The surface we followed lay on holo-ACP synthase from Micrococcales, where a nanobody covered several helices and a neighbouring loop, a patch of mixed hydrophobic and charged side chains. Every structure and binding outcome here came from computation, and none was measured.

The target sequence: MILRNGVDIVDLTDLQRRMDRSQNDLLAAFLTKAEQDYVNGRVDRAGTRWAAKEATMKSLGLGLDVIGPHDVEVVDNGGAPGLILHGGAIRRARELNLTIWTLSLSHTPQFAIASVVAFGESHA

The starting nanobody, numbered sequentially like the target: EVQLVESGGGLVQAGESLRLSCAASGSLKNVYLAGWYRQPPGKQREGVAAINLFENPKYAESVKGRFAISKANAKNTVYLQMNSLRPEDTAVYYCKVNTPAGEYWGQGTQVTVSS

Folding the sequences together gives this model.
Amino acid sequence: MILRNGVDIVDLTDLQRRMDRSQNDLLAAFLTKAEQDYVNGRVDRAGTRWAAKEATMKSLGLGLDVIGPHDVEVVDNGGAPGLILHGGAIRRARELNLTIWTLSLSHTPQFAIASVVAFGESHA
Amino acid sequence: EVQLVESGGGLVQAGESLRLSCAASGSLKNVYLAGWYRQPPGKQREGVAAINLFENPKYAESVKGRFAISKANAKNTVYLQMNSLRPEDTAVYYCKVNTPAGEYWGQGTQVTVSS
């Protein structure tokens, strides 16, 4: 059995400052179009999405290697957040035999946090 | 498309410092990861330092506390400050950036550290 986790926290005051300086470029750099529509310029939603992407990358055991942030997509399932993995993220998950993914998000006015747990069985 | 040109390499004595620069042909605002890699003589290329979209750096264990990565979006430039250099740091240093469109590499700059 394989069990992995990742956690990340984002300073929303800092993120808001960056969004104010960068206009649209910052969000497009790490959010998919669907995520941009959901976030709709809200810093708390952008922060939880970035935290989720980072937490997922940590669970995949990436050092200086990178999976593109668009390869980890957060979806809104009627109030329960979920993950869709694409490209390099799903390939890495297969290498690690990770098949079940859970995501939890929370925020305050100052911070956003994401917790990711991934589970799978060893290959035969 | 982004083109990268490294500069600042050279020959230095152990214990000295160098600052590498990586000039990009276009905006670095869409870059979600920028980094420095090195290829020591006769060895495979290895990661040295990276900085993400939120300017959070990561370092190889061998360079922590000695090297500092930074990004200046206004100058479209990524920097690597290398302090307390050792002969083991001798390598060709490469700049890399990642964007949603792809991964781009520079041509490399030689750093040689003599004892």

## Trial 1: Y32E/N98D

We began with binder Tyr32, which lay against the target's Val66, Gly68 and Pro69, and Asn98, which grazed Val66. The predicted verdict on Y32E/N98D was strongly destabilizing for binding. The model could not place the variant confidently, perhaps because carboxylates suited this nonpolar patch poorly.

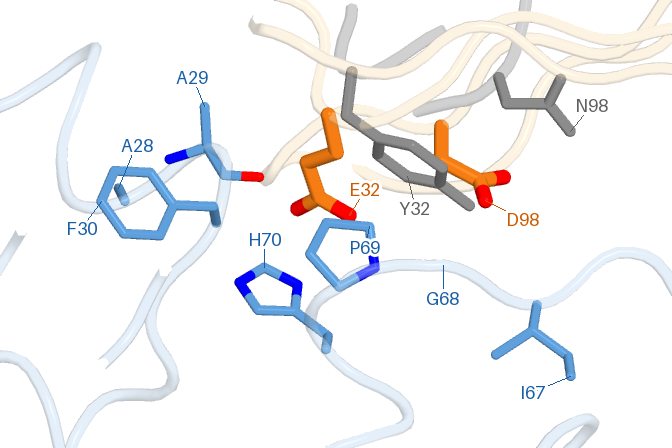
Y32E/N98D near target Gly68 and Pro69, with old side chains gray, new ones orange and target residues blue. Each close-up shows one of several predicted models, with close polar atoms joined by dashes; a bond that most other predictions lack is treated as absent in the text.

## Trial 2: L33P/L53N

Binder Leu33 touched the target's Val66, and Leu53 its Leu26, Ala29 and Phe30. L33P/L53N made predicted binding weaker. Again no reliable pose emerged; proline may have strained the backbone, or asparagine may have been too polar for those neighbours.

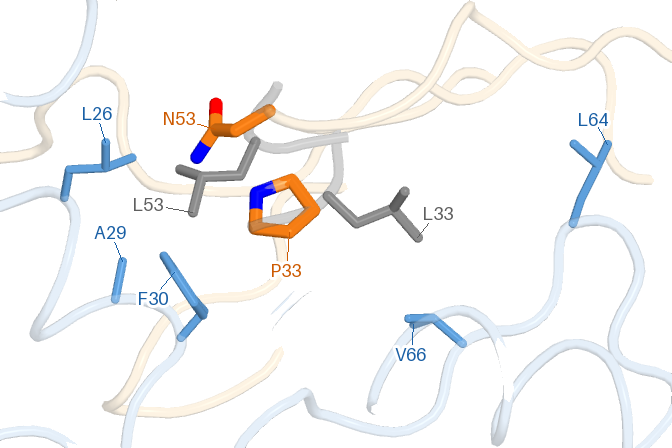
L33P/L53N, overlaid on the parent's pose, with target Leu26, Phe30 and Val66.

## Trial 3: K58R

Binder Lys58 only brushed target residues Leu62 to Leu64. K58R was predicted to preserve affinity and was not kept. Arginine offered the same charge and the same marginal contact.

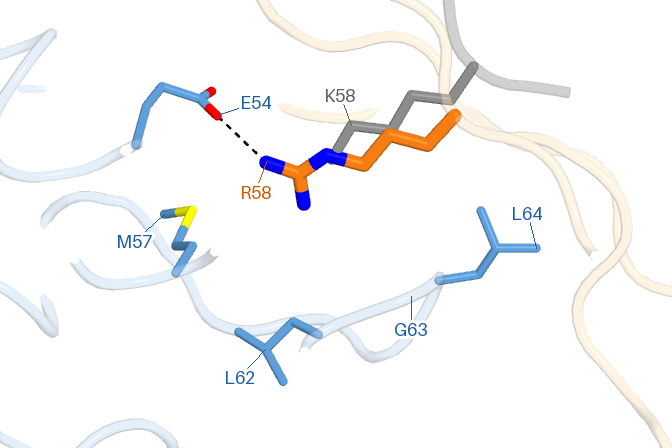
K58R beside target Leu62, Gly63 and Leu64.

## Trial 4: E55D

Binder Glu55 rested against the target's Arg18 and formed a salt bridge with it. E55D was computed to stabilize binding, and it entered the parent sequence. Aspartate kept the bridge without the packing, so a shorter, less flexible acid may have held the charge more economically.

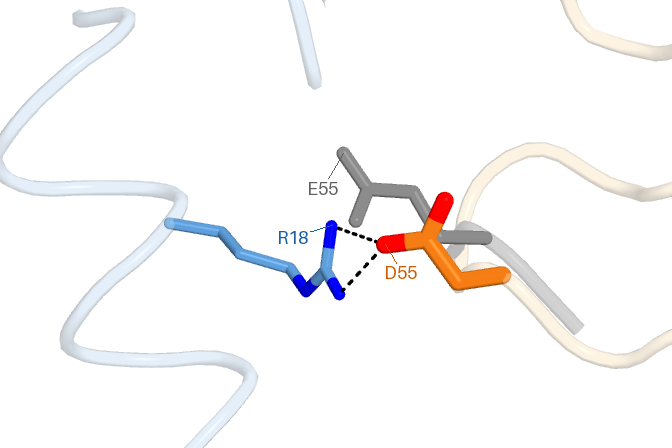
E55D with target Arg18.

## Trial 5: A50S/N56R

Binder Ala50 skimmed the target's Leu64, while Asn56 had no lasting partner. A50S/N56R strengthened predicted binding, and both were carried forward. Neither new residue made steady contact, but the pose shifted. Binder Lys29 reached target Asp25, and Tyr32 and Leu33 met Leu64, while Leu33 left Val66 and Asn52 left Trp50 and Glu54. The benefit may have been indirect.

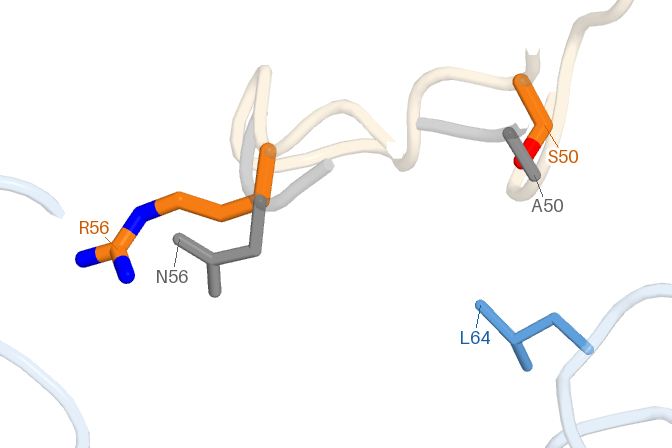
A50S/N56R with target Leu64.

## Trial 6: Y32F/D55R

Binder Tyr32 now covered the target's Leu64, Gly68 and Pro69, and Asp55 paired with Arg18. Y32F/D55R came out as affinity-lowering in the prediction. Phenylalanine kept the ring's contacts, but Arg55 sat near target Arg18 and Arg21, and binder Phe54 lost its hold on Arg18. Charge repulsion was the likelier cause.

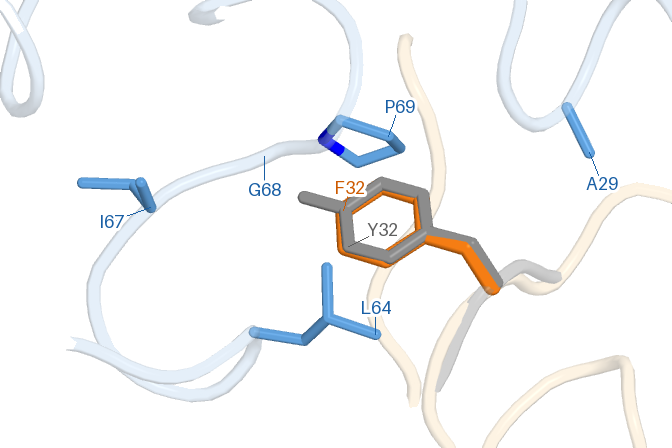
Y32F near target Leu64, Gly68 and Pro69.

## Trial 7: D55Q

Next, the binder's Asp55, partner of target Arg18, was changed alone. D55Q was predicted to destabilize binding. Glutamine leaned on Arg18 without a salt bridge, and binder residues 53 and 54 lost their backbone hydrogen bonds to it. Contacts gained elsewhere apparently could not replace the negative charge.

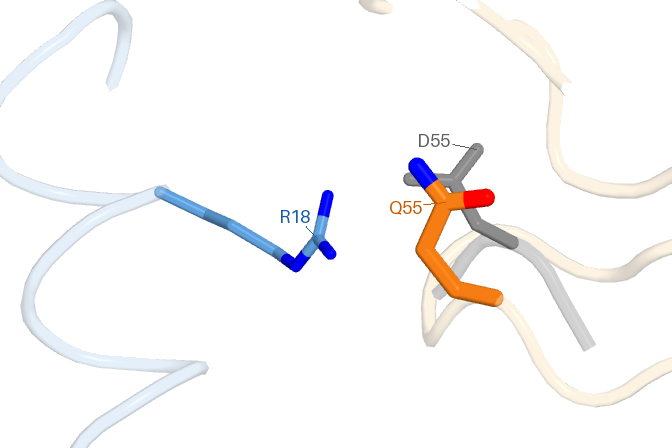
D55Q with target Arg18.

## Trial 8: Y32S/L33K

Binder Tyr32 lay on the target's Leu64, Gly68 and Pro69, and Leu33 on Leu64 and Asp65. Y32S/L33K made modelled binding much weaker. In a shifted pose, Ser32 and Lys33 hydrogen-bonded to the target backbone at Ala29 and Ile67 respectively, and binder Pro100 left His70. Those polar bonds seemed poor substitutes for hydrophobic packing.

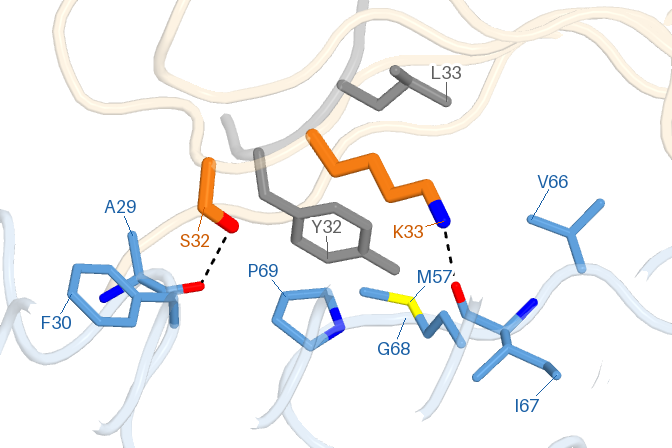
Y32S/L33K with target Ala29, Phe30 and Ile67.

## Trial 9: P100T

Binder Pro100, in CDR3, sat against the target's Ala29 and His70. P100T was computed to be affinity-preserving, and the parent sequence stood. Threonine reached the same partners, suggesting that proline's ring was dispensable.

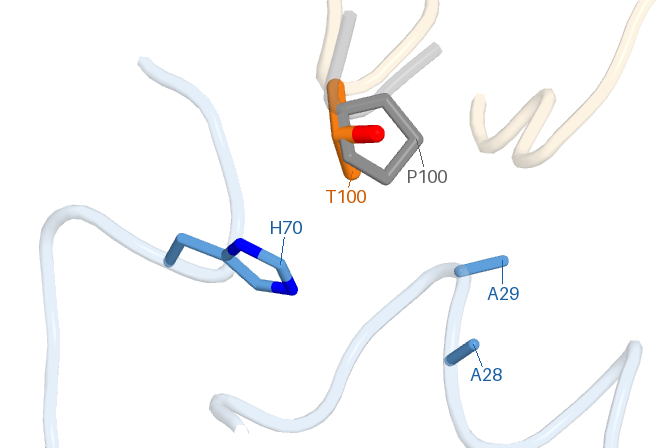
P100T with target Ala29 and His70.

## Trial 10: N30F/Y32S

Binder Asn30 lightly touched the target's Asp25 and Ala29, while Tyr32 spanned Leu64, Gly68 and Pro69. The prediction for N30F/Y32S was a large destabilization of binding. The pose moved, with Phe30 against target Ser22, Asp25 and Leu26, and Ser32 retaining only Pro69. The added ring probably could not make up for the one removed.

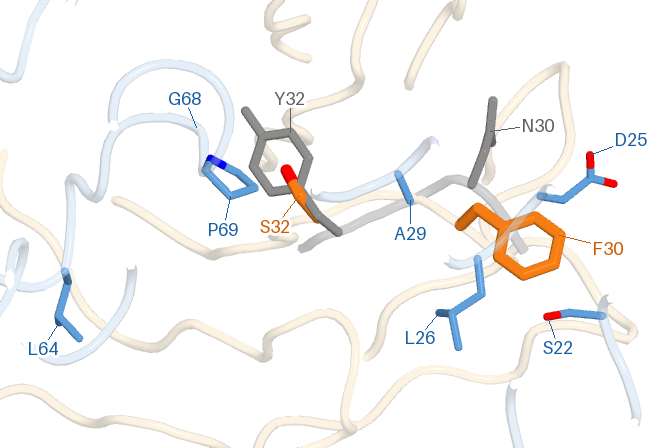
N30F/Y32S with target Asp25, Leu26 and Pro69.

## Trial 11: N30H/F54L

Binder Asn30 was only just in reach of the target's Asp25 and Ala29; Phe54 touched Leu15, Arg18 and Trp50, with a backbone hydrogen bond to Arg18. N30H/F54L made predicted binding stronger and became the parent sequence. His30 settled against Asp25, and Leu54 kept Trp50 and the hydrogen bond. Binder Asn52 and Asp55 gained packing on Trp50 and Arg18 respectively. The smaller leucine may have let CDR2 seat better, though either substitution could have been responsible.

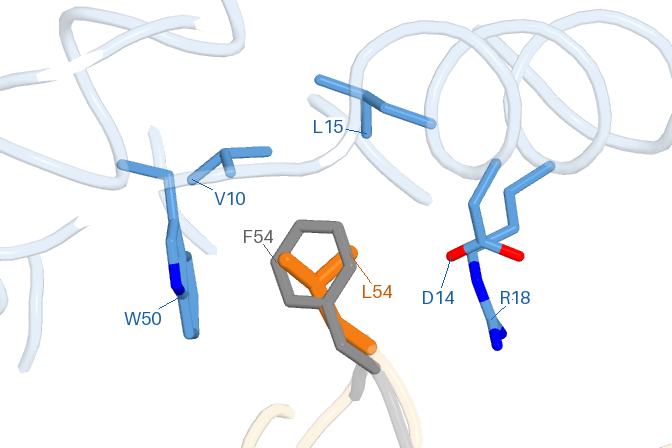
F54L with target Leu15, Arg18 and Trp50.

## Trial 12: Y32N/L54W

Binder Tyr32 still covered the target's Leu64, Gly68 and Pro69, and Leu54 engaged Arg18 and Trp50. Y32N/L54W was predicted to lower affinity sharply. With no trustworthy pose, contacts could not distinguish between the lost ring at 32 and possible crowding at 54.

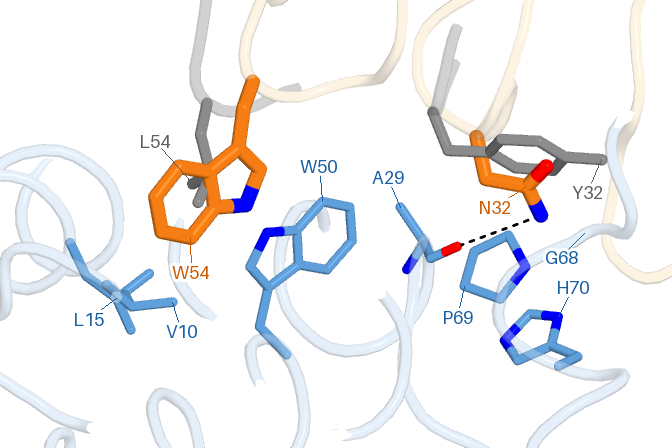
Y32N/L54W with target Leu15, Trp50 and Pro69.

## Trial 13: K29F/L53I

Binder Lys29 touched the target's Asp25, and Leu53 nestled among Leu26, Phe30 and Trp50. The computed verdict on K29F/L53I was destabilizing for binding. The new phenylalanine found no steady partner, Ile53 lost target Phe30, and binder Tyr32 and Leu33 slipped off Leu64. Either the missing lysine or isoleucine's different branching could have loosened the fit.

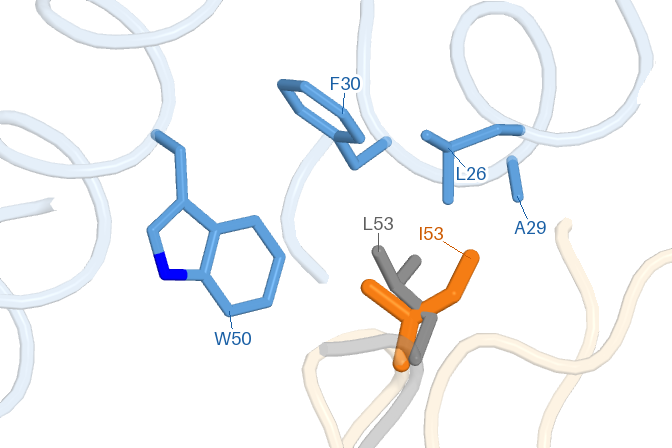
L53I with target Leu26, Phe30 and Trp50.

## Trial 14: N52W

Binder Asn52 lay against the target's Trp50. N52W made modelled binding far weaker. Tryptophan reached Met57 and Pro69 as well, and binder Arg56 gained a salt bridge to Glu54. But binder Tyr32 lost Leu64, Leu54 lost its hydrogen bond to Arg18, and Asp55 its packing there. The bulky ring probably displaced its neighbours.

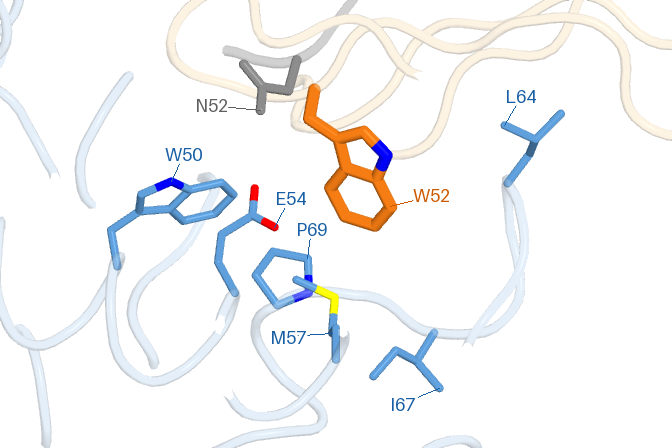
N52W with target Trp50, Met57 and Pro69.

## Trial 15: Y32A/K96R

Binder Tyr32 rested on the target's Leu64, Gly68 and Pro69, and Lys96 grazed Asp65. Y32A/K96R emerged as strongly affinity-lowering in the model. The pose shifted, putting Ala32 against target Ala29, Phe30 and Pro69 and Arg96 against Val66, while binder Leu33 left Leu64 and Asp65. Alanine was plausibly too small to hold the earlier arrangement.

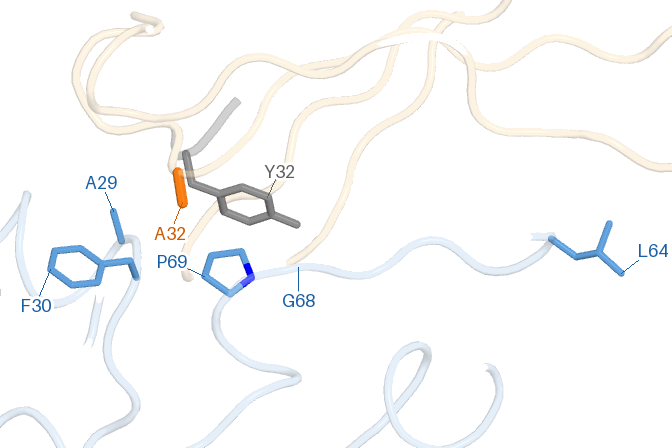
Y32A with target Ala29, Phe30 and Pro69.

## Trial 16: N52R/P100M

Binder Asn52 contacted the target's Trp50, and Pro100 its Ala29 and His70. N52R/P100M was predicted to destabilize binding severely. No dependable pose was found. Crowding at 52 would fit the tryptophan result, but methionine could also have contributed.

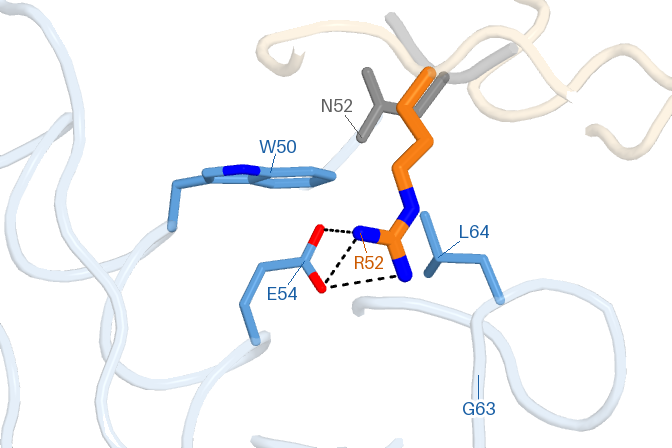
N52R with target Trp50 and Glu54.

## What the target asked of a binder

The best design came from trial 11 and carried N30H/A50S/F54L/E55D/N56R. It had a confidently modelled interface and was predicted to bind far better than the start.

Its sequence: EVQLVESGGGLVQAGESLRLSCAASGSLKHVYLAGWYRQPPGKQREGVASINLLDRPKYAESVKGRFAISKANAKNTVYLQMNSLRPEDTAVYYCKVNTPAGEYWGQGTQVTVSS

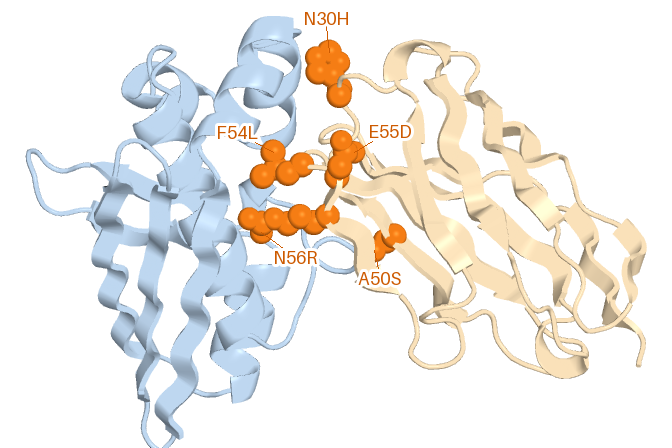
The final complex, with the target pale blue, the binder pale orange and side chains differing from the start as orange spheres.

The predictions favored an acid at binder position 55, preferably aspartate, facing the target's Arg18. Beside it, they favored leucine at 53 against Leu26, Phe30 and Trp50, and leucine at 54 against Trp50, its backbone bonded to Arg18. Position 52 appeared to need a compact residue such as asparagine. In the final model, binder Arg56 also formed a salt bridge with target Asp8 and a hydrogen bond to the backbone of Ile9, though its contribution was never isolated.

In CDR1, the predictions favored an aromatic ring at 32 over the target's Leu64, Gly68 and Pro69, with Leu33 alongside and Lys29 and His30 against Asp25. Every variant lacking that ring fared far worse, although each carried a second substitution. Positions 58 and 100 tolerated arginine and threonine respectively.

On these predictions, the things to avoid were a neutral or positive residue at 55, bulk at 52, and small or nonaromatic polar residues at 32.